Mutations in a minibinder against a mycothiol-dependent maleylpyruvate isomerase domain protein

A leucine with three arginines close by marks one side of the site on the target, a mycothiol-dependent maleylpyruvate isomerase metal-binding domain-containing protein. The binder is a helical chain of 90 residues. Nothing here is measured in a laboratory: the structures are computed, and each effect is judged from a model's assessment of the interface.

Target: MAEVLLAAGPTAPTLCAGWEARHLAAHLVLREQSLLAAGLLFKPLAQRMETELNRRAEAASNRTAFRALINEFRRGAPRISPLSLPRMDHSANLSEFFIHTEDVRRATDRWVPRALDAKYEELLWKDLVRRAGLYYRGVDVGIILVRPDGQRHVVRNAAISVAITGRPGELMLHASGRRAEALVTFEGEPKAVALLSV

Starting binder: MSYVDKIIESISAMIKNMKKFRKKQKDPKIRKKADKMIKKLKKLRKAFKKAKADGDEEKLEELYEPYADIASMILMADNLEEFLEVYFSN

Backbone model:
């Protein structure tokens, strides 16, 4: 993640509307505070987090300030984890870091999918399965997620269903709203497929 | 205040808000899920307190995953009912 952001630079576009790489970097730095706020359900605190994100992103408009923000992200490992930087490949941040890495990589005209190791793909699949109901909450058809090896997960049972086939990372990009950039295929009735395609 | 203390406070806030939500629910199935979540959060909070007292940094790291899982799903959900439905749908 950090290397992709540093290479792209502070003003690089992302798949997140209205966000450049500096906004993504600020978001990653503030993620731990956002998680701490989850229990409060406190609208003024959410507004403070948005204001702080924008302030940090504005301050990171040049490469020196941007590198400092990325270094803060690297050092922002939970203080309960003294043997590691943020465990991007292990902790509950894994999918967040995967998605936002692709938000930078796929915001250009030319990109190729990364080759992911099997352990990393399994962790992405497990997280996707747990959250799929939240990702697809607004879709009125049944959804079945299918891996290339045939492993599947039923997100929602319905009379009319769509099977979405792809590697776990591509399925996660589709689920999280990066539909145009996700390398997945669909099987189902054309009108139902149209609800899930670009 | 240490970062672990902030996590413990966040879990306490989740418990408090889940209890308030539960009181307002008429559907027995939703109330049961809320009770299960409250029990899980209380167990998690106790485990964090013990691991902190023991100085068990490896255990604190292990406990972070279930905490962050719950916290992130609450942030993604539109409301606590949706969170409970998805969290317990397996």
């Amino acid at each position: 993640m950090a290397e992709v952001l540093l290479a792209a630079g502070p003003t690089a576009p992302t798949l997140c509307a209205g966000w450049e790489a500096r906004h993504l970097a600020a978001h990653l730095v503030l993620r731990e505070q956002s998680l701490l706020a989850a229990g409060l359900l406190f609208k003024p605190l959410a507004q403070r987090m948005e204001t702080e994100l924008n302030r940090r992103a504005e301050a990171a408009s040049n490469r020196t300030a941007f590198r400092a923000l990325i270094n803060e992200f690297r050092r922002g490992a939970p203080r309960i984890s003294p043997l590691s930087l943020p465990r991007m490949d292990h902790s509950a941040n894994l999918s967040e870091f995967f998605i936002h890495t692709e938000d930078v990589r796929r915001a250009t005209d030319r990109w190729v999918p990364r080759a992911l190791d099997a352990k990393y793909e399994e962790l992405l699949w497990k997280d996707l399965v747990r959250r799929a109901g939240l990702y697809y909450r607004g879709v009125d058809v049944g959804i079945i997620l299918v891996r290339p090896d045939g492993q599947r997960h039923v997100v929602r049972n319905a009379a009319i269903s769509v099977a979405i086939t792809g590697r776990p990372g591509e399925l996660m990009l589709h689920a999280s709203g990066r539909r145009a950039e996700a390398l997945v295929t669909f099987e189902g009735e054309p009108k139902a497929v149209a609800l899930l395609s670009v | 205040m240490s970062y672990v203390d902030k996590i413990i406070e966040s879990i306490s806030a989740m418990i408090k808000n889940m209890k308030k939500f539960r009181k307002k629910q008429k559907d027995p199935k939703i109330r049961k899920k809320a009770d299960k979540m409250i029990k899980k959060l209380k167990k998690l909070r106790k485990a964090f307190k013990k691991a902190k007292a023991d100085g068990d940094e490896e255990k604190l790291e292990e406990l972070y995953e279930p905490y962050a899982d719950i916290a992130s799903m609450i942030l993604m959900a539109d409301n606590l009912e949706e969170f409970l439905e998805v969290y317990f749908s397996n």

That leucine is target L134, and the arginines are R130, R131 and R137. Binder helices 3 and 4 meet this patch, while helices 1 and 3 cover the largely nonpolar target stretch from L35 to G39. Every mutation is in the binder. The baseline is the best design so far, initially the starting sequence.

A68E with E82K leaves predicted binding about the same. In helix 3, glutamate 68 reaches target L35 and A92, which alanine only grazes, and forms a salt bridge with R31. In helix 4, lysine 82 gives up the bridge to target R137, as expected of a positive side chain. The effects may cancel, and neither mutation is kept.

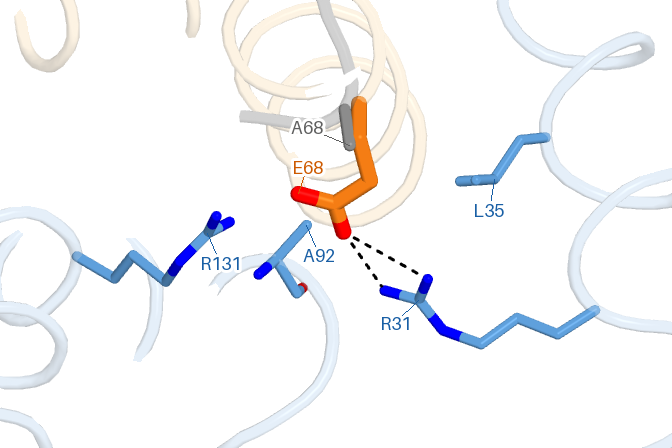
A68E beside target R31, L35, A92 and R131, with the old side chain gray, the new one orange and target residues blue. These views use one predicted model apiece and draw its polar contacts as dashes; some don't hold up in repeat predictions, and the text doesn't count them.

E61D makes no appreciable difference to the prediction. The shorter acid in helix 3 trades a hydrogen bond to target S81 for a salt bridge with target R87, apparently an even exchange. The baseline stands.

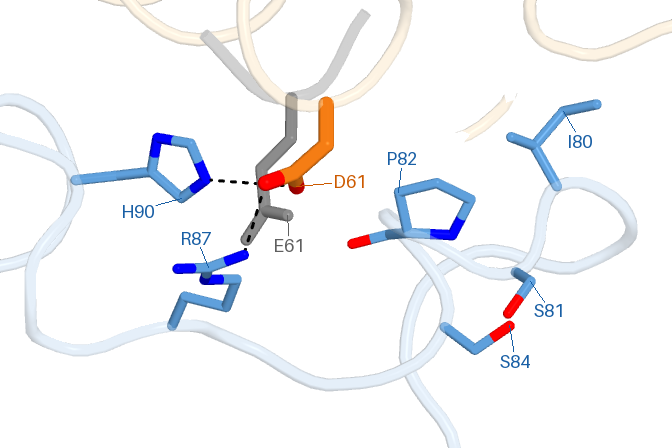
E61D with target I80, S81, P82, S84, R87 and H90.

Y64N with S72W, both in helix 3, is predicted to impair binding and is dropped. Asparagine loses the tyrosine's contact with target I80. Tryptophan lies against target L35, A92, N93 and E96 but loses the serine's hydrogen bond to R131, and binder D69 loses its bridge to that arginine too. Either mutation could be responsible.

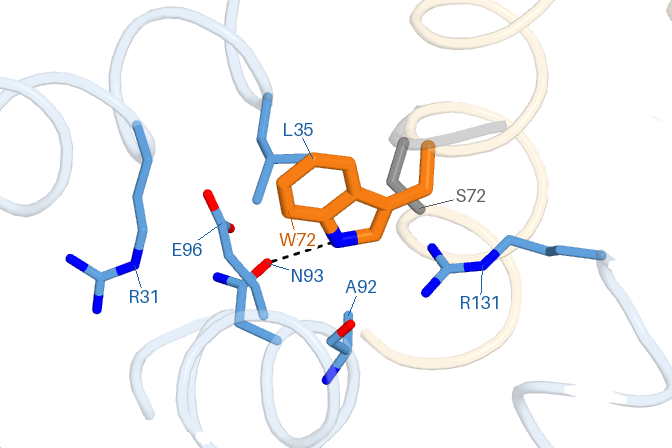
S72W among target R31, L35, A92, N93, E96 and R131.

E61D with E82Q is a predicted gain and becomes the baseline. D61 again exchanges target S81 for R87. Glutamine 82 still rests against target L134 and R137, without the salt bridge. Since E61D alone changes little, the gain seems to need E82Q, alone or in combination. A neutral amide may be easier than an acid to hold beside leucine.

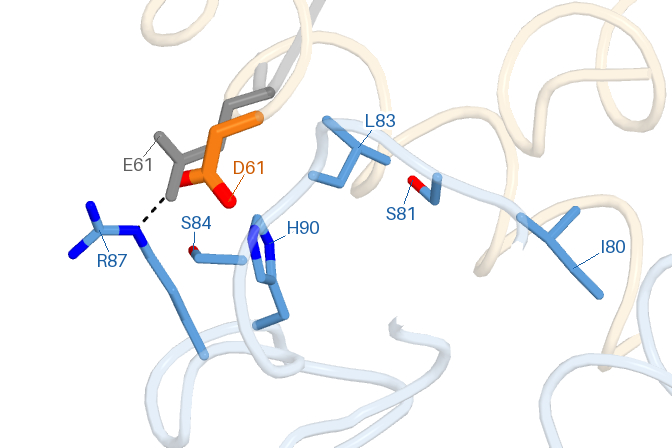
E61D with target I80, S81, L83, S84, R87 and H90.

The variant M73A, I74L, A77S comes out far behind in the prediction and is discarded. At the end of helix 3, alanine 73 cannot match the methionine's reach to target L134, and leucine 74 only brushes A38, which isoleucine meets firmly. Loop residue 77 remains marginal to L134. Loss of nonpolar packing is a plausible cause, although no single mutation is isolated.

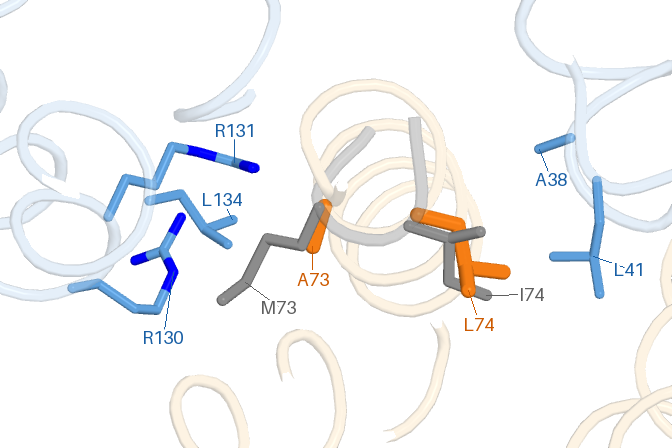
M73A and I74L with target A38, L41, R130, R131 and L134.

With M14Q, predicted binding is essentially unchanged. This helix 1 position shifts its contact from target G39 to A38 and seems to tolerate a polar side chain of similar length. Methionine is retained.

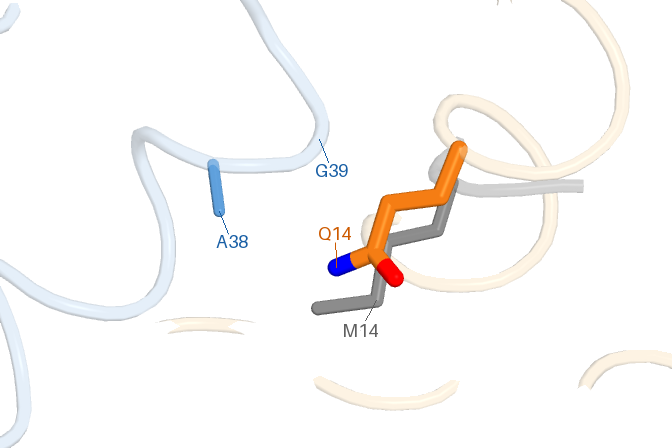
M14Q next to target A38 and G39.

E65D is more likely to bind, by the model, and is carried forward. In the baseline, this helix 3 glutamate hydrogen bonds to target H90. Aspartate keeps that bond and adds others to S91 and to the backbone of S91 and A92. Being one carbon shorter, it probably places its carboxylate where the backbone amides at the start of a target helix can reach it.

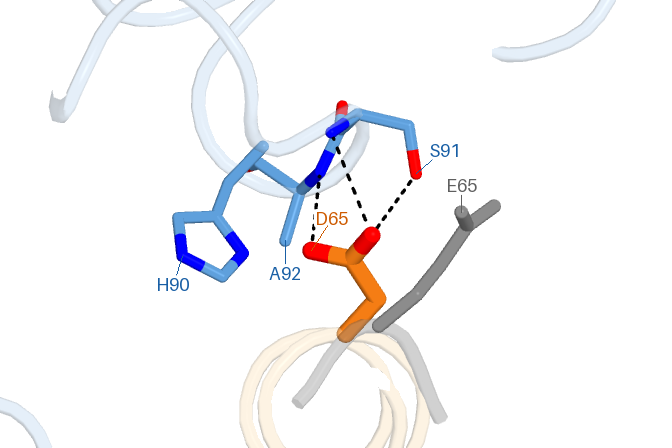
E65D with target H90, S91 and A92.

V86S, in helix 4, gives a predicted loss, so valine stays. Valine sits against target G133 and L134, whereas serine keeps only L134. Glycine leaves the helix surface open, and a branched nonpolar side chain probably covers it better than a small hydroxyl group.

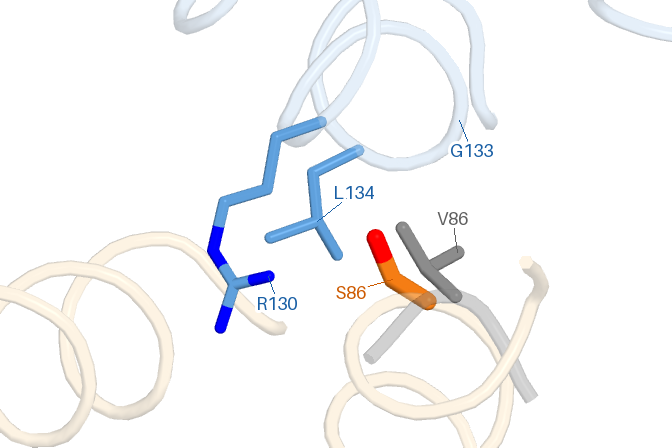
V86S with target R130, G133 and L134.

E9Y neither helps nor harms in the prediction and is not adopted. In this comparison, neither glutamate nor tyrosine at this helix 1 position holds a steady contact with the target.

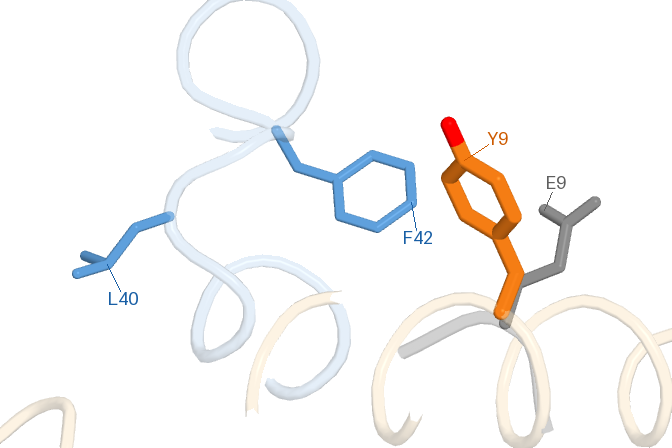
E9Y near target L40 and F42.

Together, A13G, M18F and E57A are predicted to improve binding, and all three enter the baseline. In helix 1, glycine 13 loosens the contact with target G39, and residue 18 has no steady target contact before or after. In helix 3, residue 57 goes from grazing target P82 to grazing S81 and L83. These contacts do not explain the gain. Elsewhere, binder Y64 meets target I80 and binder M73 meets R131, which hints at a better overall fit.

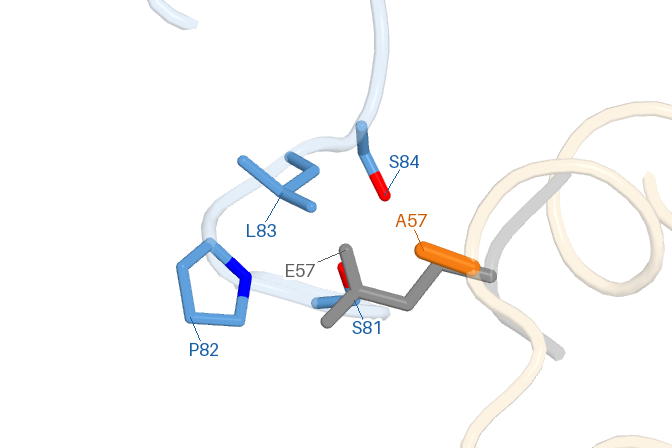
E57A beside target S81, P82, L83 and S84.

G13Q, Y67F and Q82E together bring a large predicted loss and are set aside. Glutamine 13 presses against target G39, while binder S10 loses its hydrogen bond to that residue's backbone. Phenylalanine 67, in helix 3, lies closer to target L35 but lacks the tyrosine hydroxyl. Glutamate 82 restores the bridge to target R137. The result fits the earlier hint that glutamine suits position 82, but crowding at 13 or the missing hydroxyl could also account for it.

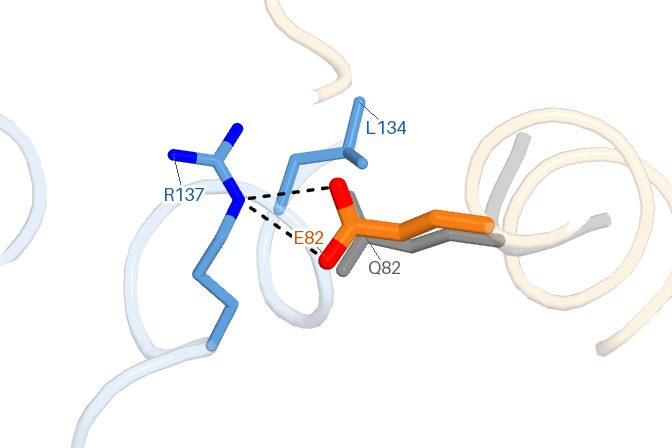
Q82E with target L134 and R137.

S10Q is less likely to bind, by the model, and serine is kept. Both residues hydrogen bond from helix 1 to the backbone of target L36 and G39, and glutamine also reaches F42. The contacts show no obvious defect, though a long, flexible side chain may pay more to make the same bonds.

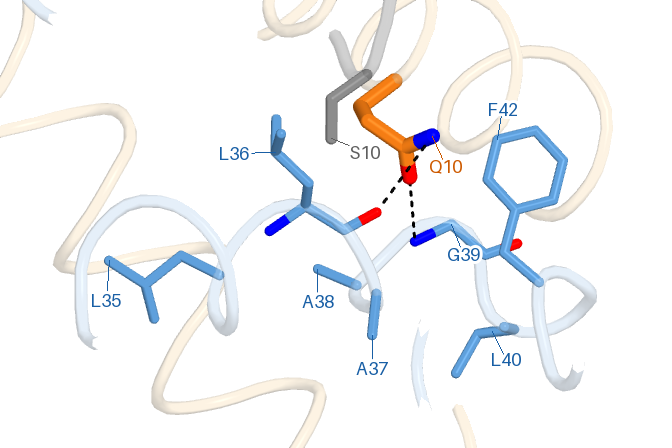
S10Q along target L35, L36, A37, A38, G39, L40 and F42.

The prediction puts D61T with I74M behind the baseline, which is unchanged. D61, which by now hydrogen bonds to target H90, gives way to a threonine that bonds to the S84 backbone instead, and both touch L85. Methionine 74 still meets target A38. The lost acid or the lost branching of isoleucine could be the cause.

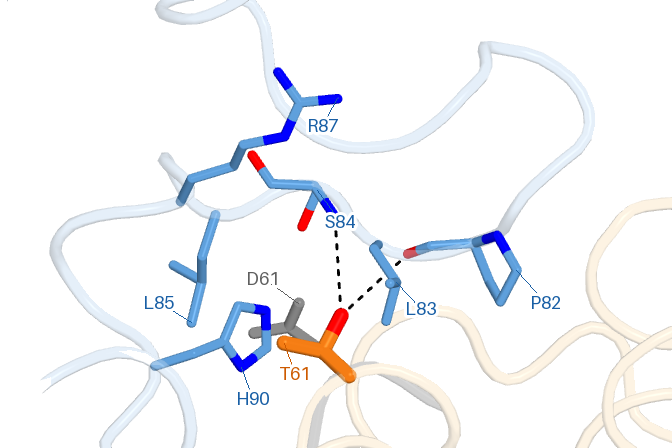
D61T with target P82, L83, S84, L85, R87 and H90.

A57I with D69P is predicted to weaken binding and is not retained. Isoleucine 57 gains contact with target L83. Proline 69 touches target A92 and R130 and removes a like charge near D127, but forfeits the salt bridges to R130 and R131. Proline may also distort helix 3, where binder Y64 loses target E32 and I80. Position 69 is the likelier cause, though it is not tested alone.

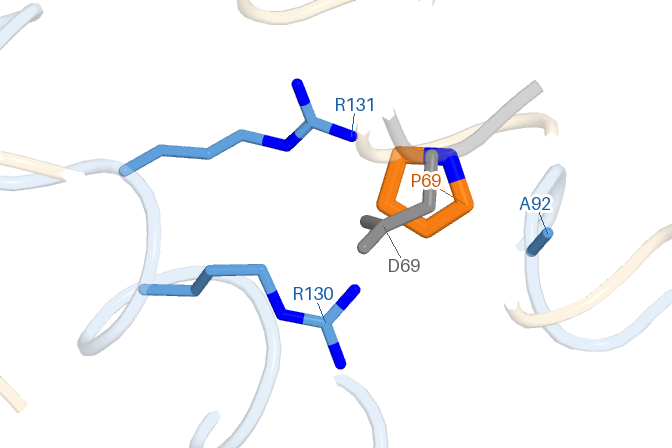
D69P with target A92, R130 and R131.

D78R comes out level with the baseline in the prediction and is left out. The arginine, in the loop after helix 3, still touches target R137 but cannot form the aspartate's salt bridge. That charge pair appears to contribute little.

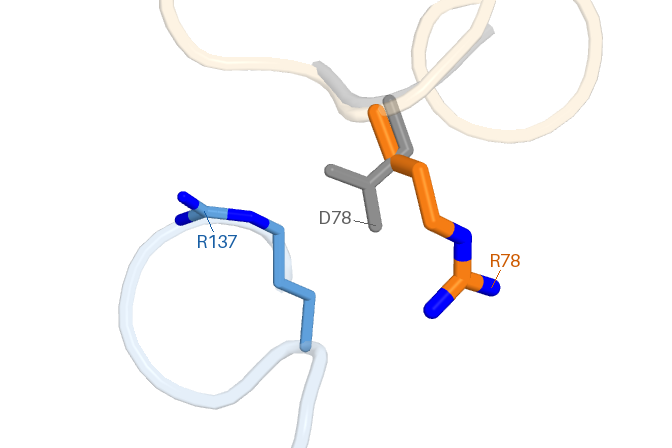
D78R beside target R137.

The best design overall carries A13G, M18F, E57A, E61D, E65D and E82Q. It comes out far ahead of the starting binder in the prediction, and its interface is modelled with confidence.

Final binder: MSYVDKIIESISGMIKNFKKFRKKQKDPKIRKKADKMIKKLKKLRKAFKKAKADGDAEKLDELYDPYADIASMILMADNLEQFLEVYFSN

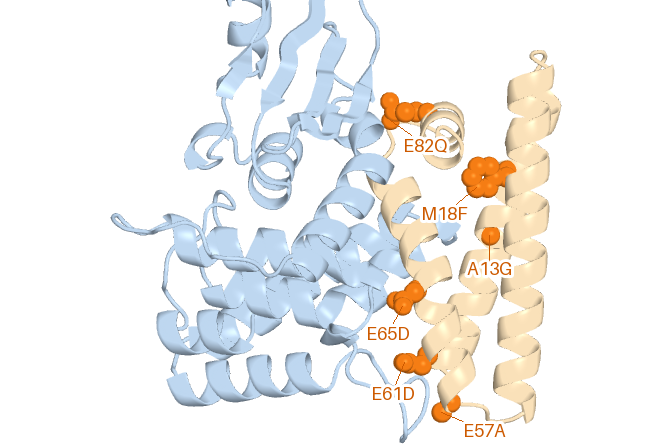
The final complex, with the target pale blue, the binder pale orange and side chains that differ from the start as orange spheres.

Against this target, the predictions favor nonpolar side chains over its exposed helix surfaces: binder M73, M76 and V86 around target L134, and binder A71, I74 and L75 along target L35 to A38. Binder Y3 and Y64 cover target I80. They also favor short polar side chains, most clearly aspartate at 65 for target H90 to A92 and serine at 10 for the backbone of target L36 and G39. Evidence from combined mutations supports aspartate at 61 near target H90, aspartate at 69 and serine at 72 for target R130 and R131, and neutral glutamine at 82. Salt bridges to target R137 appear dispensable, and binder positions 9, 14 and 78 tolerate the changes tried. The predictions argue against serine at 86 and glutamine at 10 and, less directly, against a small residue at 73, bulk at 13 or 72, and proline within helix 3.